Q: The target is a DUF2171 domain-containing protein from Methylovorus: MSVSHAILPGMPVLSAQNTKVGTVDGLEGTNLIKLTKDEQGQHHYIPKDWVASTDNAEVKLSCDEKRAVSEWLTQPN

The starting binder is an antibody Fv: VH: EVKLLESGPGLVAPSESLSITCTISGFSVSDHAVSWIRQPPGKGLEWLGVIRADGKLNFNSLFKSRLSITRDNSKSQVFLEMDSLQTDDTAMYYCAKMASPNILDYWGQGTSVTVSS VL: EIVMTQSPKFMSTSIGDRVNITCKATQNVSFYLTWYQQKPGQSPQALIFLADIRNTGVPARFTGSGSGTDFTLTINNVKSEDLADYFCLQTGSKPLTFGSGTKLEIK

Modelled complex:
Amino acid sequence: MSVSHAILPGMPVLSAQNTKVGTVDGLEGTNLIKLTKDEQGQHHYIPKDWVASTDNAEVKLSCDEKRAVSEWLTQPN
Amino acid sequence: EVKLLESGPGLVAPSESLSITCTISGFSVSDHAVSWIRQPPGKGLEWLGVIRADGKLNFNSLFKSRLSITRDNSKSQVFLEMDSLQTDDTAMYYCAKMASPNILDYWGQGTSVTVSS
Amino acid sequence: EIVMTQSPKFMSTSIGDRVNITCKATQNVSFYLTWYQQKPGQSPQALIFLADIRNTGVPARFTGSGSGTDFTLTINNVKSEDLADYFCLQTGSKPLTFGSGTKLEIK
């Protein structure tokens, strides 16, 4: 457990370089964060393991944006 | 296996309307956006617009006044309507699946539309 | 609208050669660029996603590079089956815009 604060709906999700990846919609199962629909109307799911920090009411990821959007899921696993 | 298949009228008279049906298998139209693209003979590709997974629409402004895109989720079909066709609307018309993140990963085989008097 | 300038328009090459095709965007599209191959009489097939990620089943001799505004598709060790049109698509901004295309012929 590497995070110190709760992950809540509405929190921005940022890459390691502070580019926006998405916005928290909620949690999915034990291991995933569900993101709000993107501009294509699609939800994405990212592993909680990617979270480096939840300080400042933001979910900061340990990876860059390109890796996040190339590896995120369109369905829960 | 993902498949998209366009079906259209082939020949359309000038000033008439075009209707093309995209019939889809291998994914749900409520889960993935579908774009329409055309390719005039010997020319580059043009993006016409998209129906998003949530049913909302975006159009290329060049075509927006003439385009309508709708879908029927129960039949797995997406429809393109275009009004007031002219000879320069002659093209191969494609539908294509939008994958995350923002990729047109599967295209239909295309349907040829000729606008001629 | 973001204009994608693709070059060359036409290229004649020999089996075994290395080919570079470039796309330049008028505005930053980050890594949101896809390369397509369109063989005669066929629909476009995706080769490279997100500037440099090879699609499943695409041979390793196809590589993509670049980011921002300048992108390159490289075909190493060209084979006869590579006869096709090639083009890029930017999806970083709407409207989506395509490169003008490169026709690759084999001598």
């Amino acid at each position: 457990m590497s995070v110190s604060h709760a992950i809540l709906p509405g929190m921005p999700v940022l890459s390691a370089q502070n580019t926006k990846v998405g916005t928290v919609d909620g949690l999915e199962g034990t291991n995933l964060i569900k993101l709000t629909k993107d501009e294509q109307g699609q939800h994405h799911y990212i592993p909680k393991d990617w979270v480096a920090s939840t300080d400042n009411a933001e979910v900061k990821l340990s990876c860059d944006e390109k890796r996040a959007v190339s590896e995120w899921l369109t369905q829960p696993n | 296996e993902v498949k998209l298949l366009e079906s259209g009228p082939g020949l359309v008279a000038p000033s008439e309307s075009l209707s093309i049906t995209c019939t889809i298998s291998g994914f749900s139209v409520s889960d993935h956006a579908v774009s329409w693209i055309r390719q005039p003979p010997g020319k580059g590709l043009e993006w016409l617009g998209v129906i998003r997974a949530d049913g909302k629409l975006n159009f290329n402004s060049l075509f927006k006044s003439r385009l309508s895109i709708t879908r029927d989720n129960s039949k797995s079909q997406v429809f393109l309507e275009m009004d007031s066709l002219q000879t320069d609307d002659t093209a191969m018309y494609y539908c294509a699946k939008m994958a995350s993140p923002n990729i047109l990963d599967y295209w239909g085989q295309g349907t040829s539309v000729t606008v001629s008097s | 609208e973001i204009v994608m300038t693709q070059s060359p328009k036409f290229m004649s090459t020999s089996i075994g050669d290395r080919v570079n095709i470039t796309c330049k965007a008028t505005q930053n599209v980050s890594f949101y660029l896809t390369w397509y191959q369109q063989k005669p009489g066929q629909s476009p097939q995706a080769l490279i996603f997100l500037a440099d990620i090879r699609n499943t089943g695409v041979p390793a001799r196809f590589t993509g590079s670049g980011s921002g505004t300048d992108f390159t598709l490289t075909i190493n060790n060209v084979k006869s089956e590579d006869l096709a049109d090639y083009f890029c698509l930017q999806t970083g901004s709407k409207p989506l815009t395509f490169g003008s295309g490169t026709k690759l012929e084999i001598k």

Where do they meet?

A: Numbering runs sequentially along each chain, heavy (HC) and light (LC). The HC loops face the target's Q40, G41 and Q42 loop and its strand residue H44. The LC covers a target helix bearing E65, K66, V69 and S70, with salt bridges from LC D52 to K66 and LC K94 to target E39. Every structure and outcome here is computed, not measured.

Q: Would HC H32->Y leave the antibody binding any differently from the starting design?

A: Yes, more weakly, as predicted. This CDR-H1 histidine hydrogen-bonds to target Q42, and the larger tyrosine may be unable to do so in this setting. The variant has no reliable pose to inspect, and the start remains the running best.

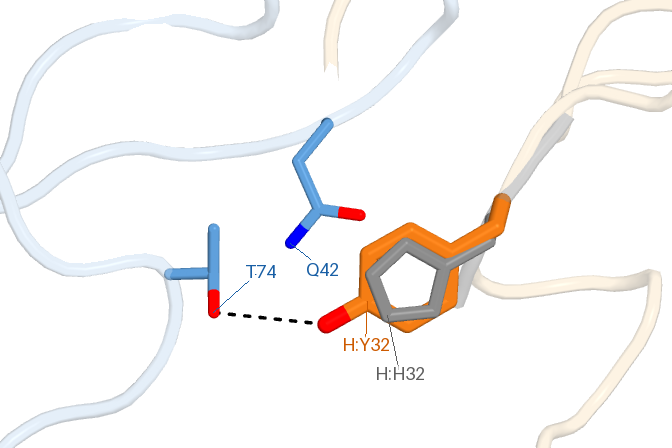
HC H32->Y near target Q42 and T74, with the old side chain gray, the new one orange and target residues blue. Throughout, dashed lines are the polar contacts of just the one model drawn; the text follows the consensus of the predictions, so the two can differ.

Q: Is it true that HC S100->T / LC F31->L / LC I53->D / LC K94->H would leave binding unaffected?

A: No, predicted binding drops sharply, with no dependable pose. At risk are HC S100's hydrogen bond to target H44, LC F31's packing against the helix and LC K94's salt bridge; LC I53 only grazes the helix. No single swap can be blamed, and none is kept.

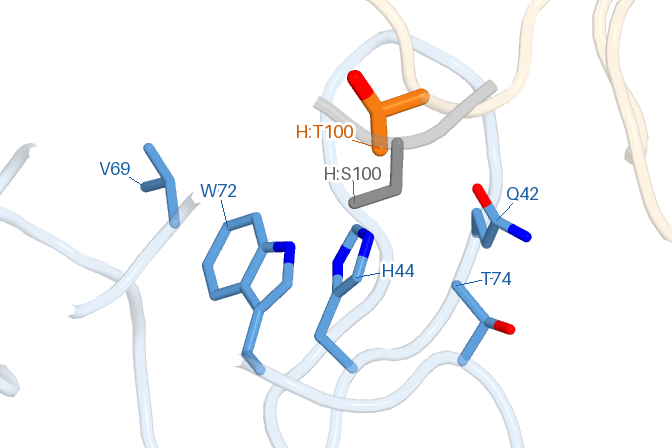
HC S100->T, overlaid on the earlier pose, with target H44, V69 and W72.

Q: Quick sanity check on HC R52->K: gain, loss, or wash?

A: A predicted wash. In CDR-H2, lysine keeps arginine's positive charge and contact with target Q40, and adds a hydrogen bond to the backbone of E39. That brings no clear benefit, so the running best stands.

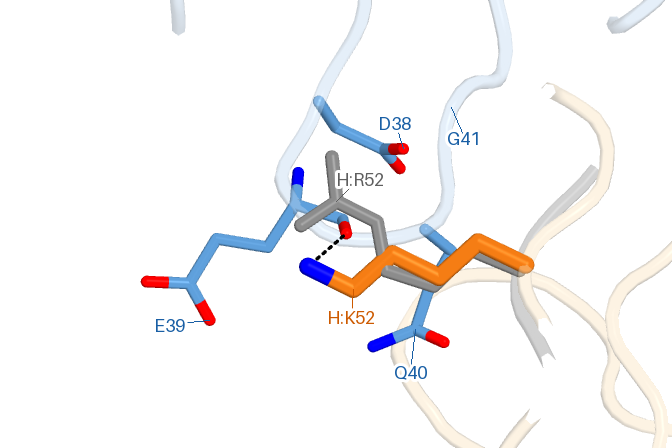
HC R52->K beside target E39, Q40 and G41.

Q: Is the HC R52->K / HC A99->S / HC S100->G / HC P101->Q variant predicted to bind more strongly?

A: Yes, and it becomes the running best. In CDR-H3, G100 gives up serine's bond to target H44 for a backbone hydrogen bond to W72. Where proline only rested against target V69, Q101 bonds to its backbone and also reaches S70. HC S99 makes no lasting contact, while LC L50 gains one with V69. Since HC K52 alone is neutral, the reworked loop probably matters, perhaps because it bends more freely, but its swaps cannot be credited separately.

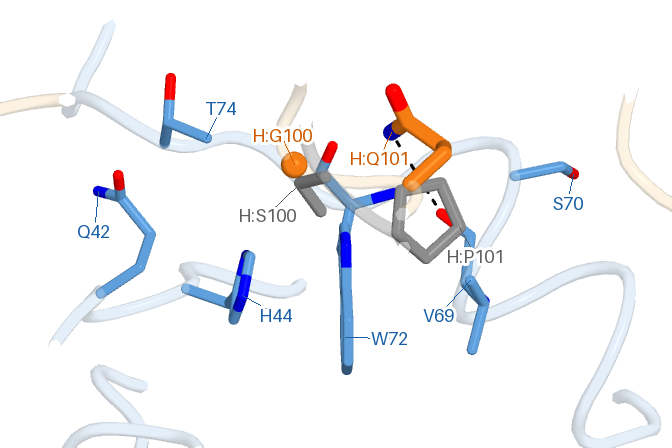
HC S100->G / HC P101->Q with target H44, V69, S70 and W72.

Q: Estimate whether LC F31->E / LC Y32->M improves, impairs, or maintains binding.

A: It likely impairs binding severely, and is set aside. In CDR-L1, F31 lies across target E65, K66 and V69, while Y32 now only brushes the helix. No convincing pose emerges, but losing both rings and placing an acid near E65 could explain the drop.

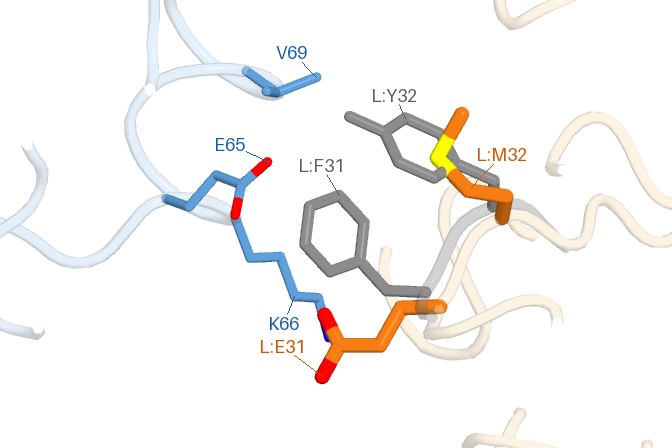
LC F31->E / LC Y32->M, overlaid on the earlier pose, with target E65, K66 and V69.

Q: Rate LC F31->R / LC I53->Q: helps, hurts, or neutral?

A: It hurts badly in the prediction, leaving the pose uncertain and the running best unchanged. A positive charge at LC 31 fares poorly too, suggesting that this patch prefers a flat ring, though the swap at lightly engaged LC I53 may contribute.

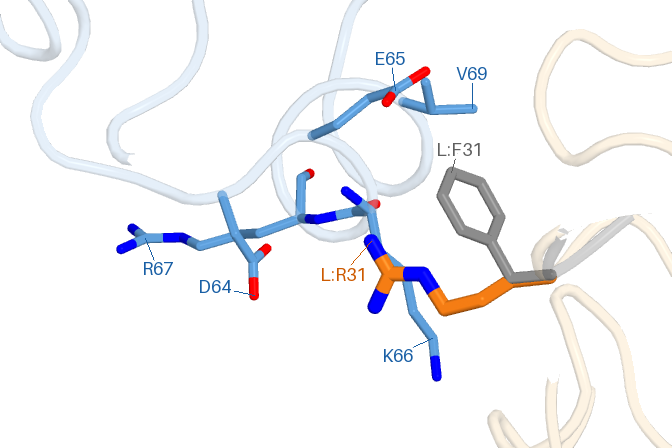
LC F31->R, overlaid on the earlier pose, with target E65, K66 and V69.

Q: Would HC H32->Y leave the antibody binding any differently from the present running best?

A: Yes, more strongly in the prediction, and it is carried forward. In this background the histidine already leans on target T74 instead of bonding to Q42, and tyrosine keeps that contact. The backbone bond to Q42 passes from HC D31 to HC A33, and D31 gains contact with target Q75. The intervening swaps seem to have created a setting that suits the larger ring.

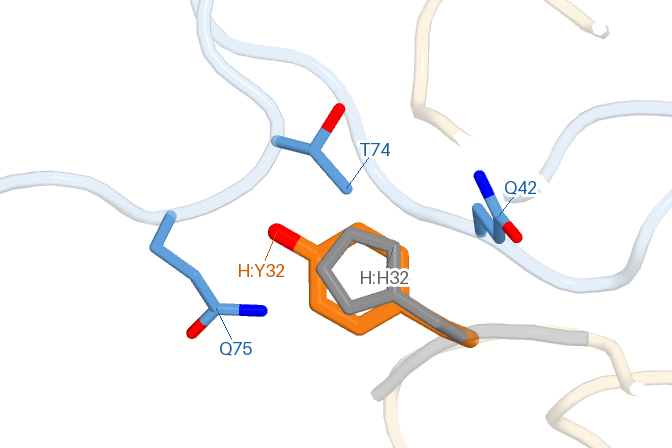
HC H32->Y with target Q42, T74 and Q75.

Q: Is it true that HC N58->D would leave binding unaffected?

A: Yes, it is predicted to be essentially unaffected, and is not kept. Neither side chain at this CDR-H2 position steadily contacts the target. HC Q101 loses a bond to the backbone of target W72, at no evident cost.

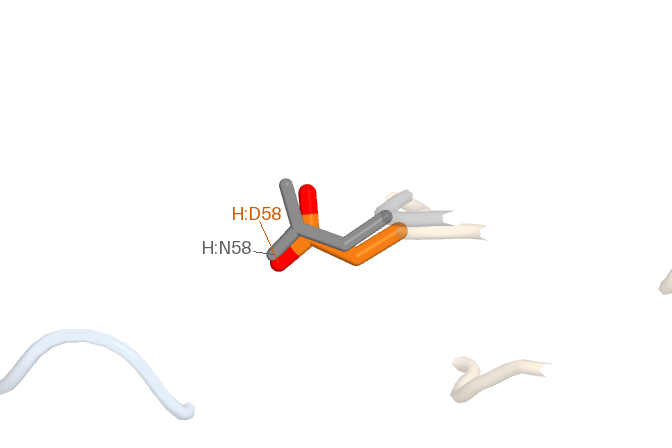
HC N58->D, with no target residue near enough to draw.

Q: Quick check on HC M98->L / LC L96->F: gain, loss, or wash?

A: A predicted gain, giving a new running best. HC L98 retains methionine's contact with target Q40 and adds a backbone hydrogen bond to Q42. In CDR-L3, F96 just reaches Q40, which leucine does not. HC A33 and HC N102 lose their bonds to Q42 and Q40 respectively. A snugger fit around Q40 may compensate, though neither swap is isolated.

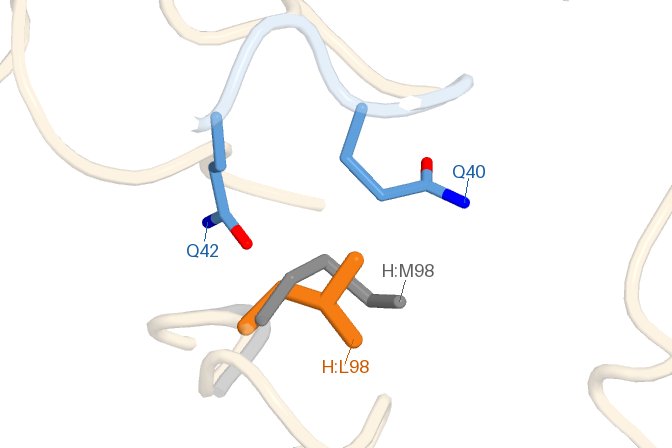
HC M98->L beside target Q40 and Q42.

Q: Is the LC F31->Y variant predicted to bind more strongly?

A: No, it appears comparable, so phenylalanine stays. Tyrosine keeps a ring against target K66 and hydrogen-bonds to E65. HC D31 gains a bond to target Q75, while LC K94 loses one to the E39 backbone. Either aromatic ring seems to serve.

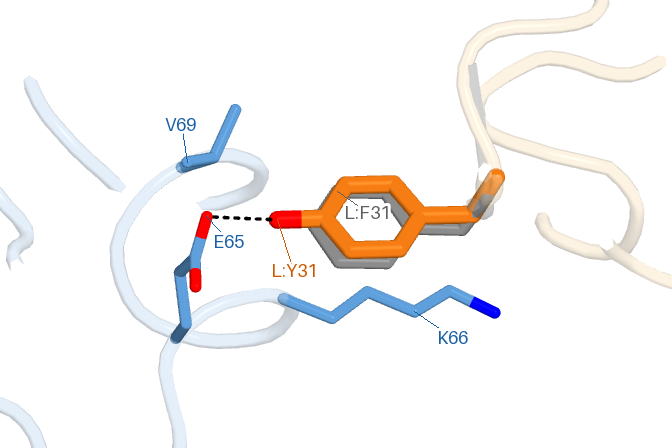
LC F31->Y with target E65, K66 and V69.

Q: Estimate whether HC Y32->G improves, impairs, or maintains binding.

A: It likely impairs binding greatly, with no trustworthy pose, and is dropped. Glycine removes the ring lying against target T74 and Q75, and may also loosen CDR-H1.

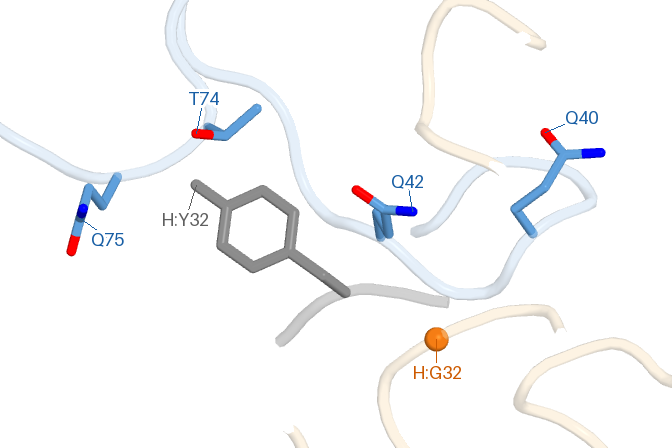
HC Y32->G with target Q42, T74 and Q75.

Q: Rate HC N102->R: helps, hurts, or neutral?

A: It helps in the prediction and joins the running best. Both asparagine and arginine at this CDR-H3 position make only glancing contact with target Q40, so the contacts do not explain the gain.

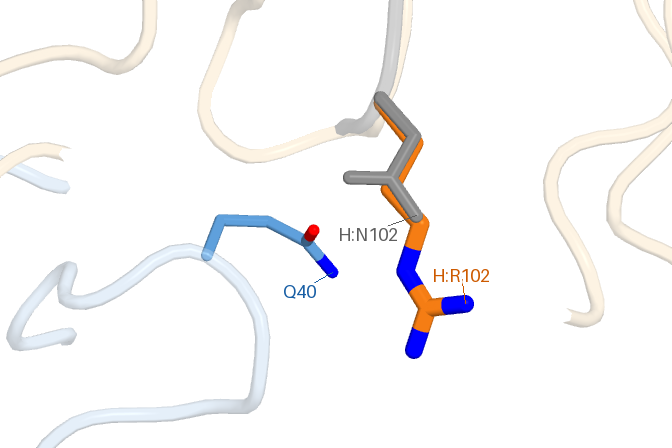
HC N102->R near target Q40.

Q: Would HC L98->H leave the antibody binding any differently from the running best?

A: Yes, far more weakly by prediction, so leucine stays. No reliable pose results. A rigid, polar ring probably fits poorly where leucine or methionine nestles against target Q40.

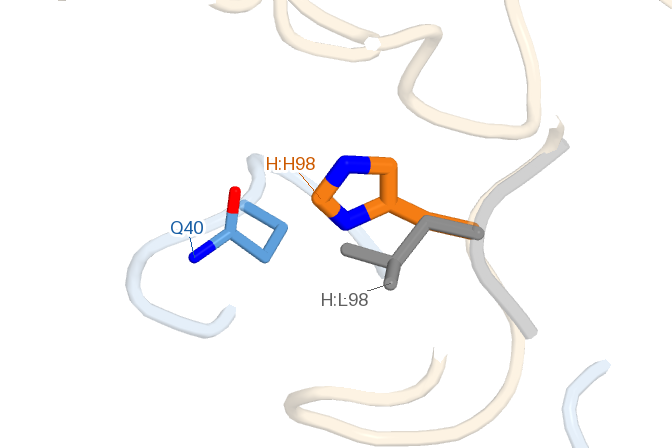
HC L98->H beside target Q40.

Q: Is it true that HC Y32->T / HC A33->V / HC L98->K / LC F31->P would leave binding unaffected?

A: No, predicted binding falls steeply, the pose is unresolved, and all are discarded. The swaps remove the rings facing target T74 and the helix, put a charge against Q40, and enlarge HC A33, which skims Q40 and Q42. Any of these could contribute.

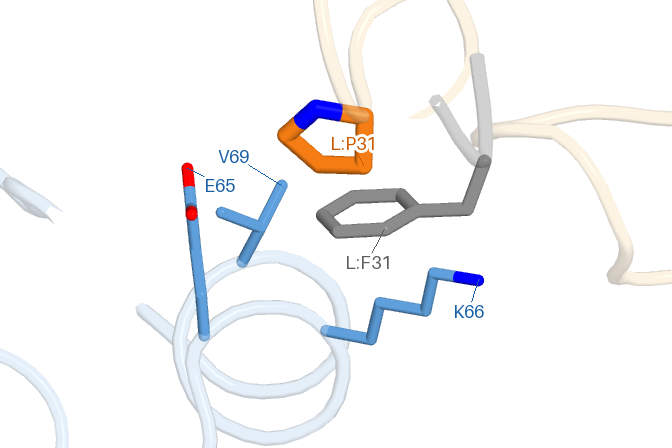
LC F31->P with target E65, K66 and V69.

Q: Quick check on HC Y32->R: gain, loss, or wash?

A: A predicted loss, so tyrosine stays. Arginine hydrogen-bonds to target T74 but gives up the ring's packing against T74 and Q75. HC D31 also loses contact with target Q75, and HC D54 with G41. The new bond apparently cannot replace that broader fit.

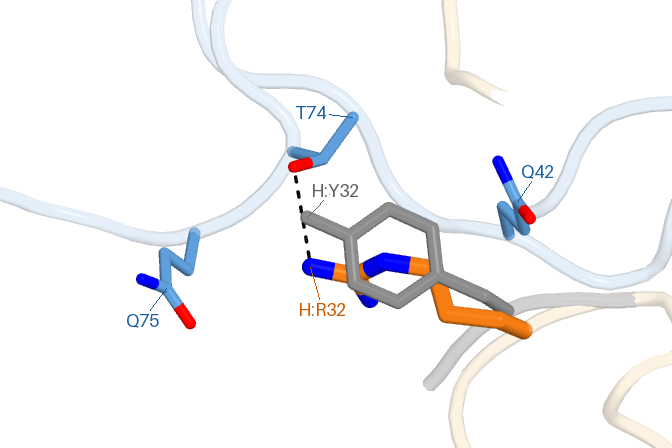
HC Y32->R with target Q42, T74 and Q75.

Q: Which design comes out best overall?

A: The one carrying HC H32->Y / HC R52->K / HC M98->L / HC A99->S / HC S100->G / HC P101->Q / HC N102->R / LC L96->F. It is predicted to bind far better than the start, with a confidently modelled interface.

Its sequences are: VH: EVKLLESGPGLVAPSESLSITCTISGFSVSDYAVSWIRQPPGKGLEWLGVIKADGKLNFNSLFKSRLSITRDNSKSQVFLEMDSLQTDDTAMYYCAKLSGQRILDYWGQGTSVTVSS VL: EIVMTQSPKFMSTSIGDRVNITCKATQNVSFYLTWYQQKPGQSPQALIFLADIRNTGVPARFTGSGSGTDFTLTINNVKSEDLADYFCLQTGSKPFTFGSGTKLEIK

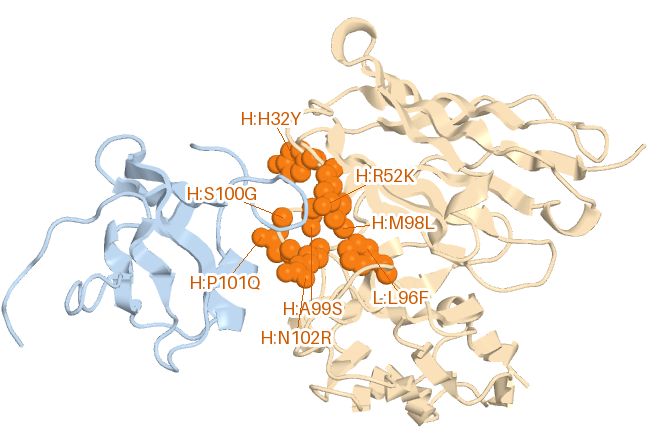
The whole final complex, with the target pale blue, the binder pale orange and side chains that differ from the start as orange spheres.

Q: What does this target want from a binder?

A: Around the target's E39 to G41 loop, the predictions favor leucine at HC 98 against Q40, combined with LC F96, and either lysine or arginine at HC 52. HC A53 and LC K94 supply hydrogen bonds there. HC G100 and Q101, introduced together, bond to target W72 and V69, and HC R102 is favored for unclear reasons.

On the target helix, they favor phenylalanine or tyrosine at LC 31, alongside LC L50's packing and LC D52's salt bridge to K66. Against target T74 and Q75, they favor tyrosine at HC 32, but only in the background with the reworked CDR-H3.

They disfavor glycine or arginine at HC 32 and histidine at HC 98. Every design lacking an aromatic ring at LC 31 also fares badly, though always with other swaps present. An added hydrogen bond does not by itself promise better predicted binding, especially when it costs close packing.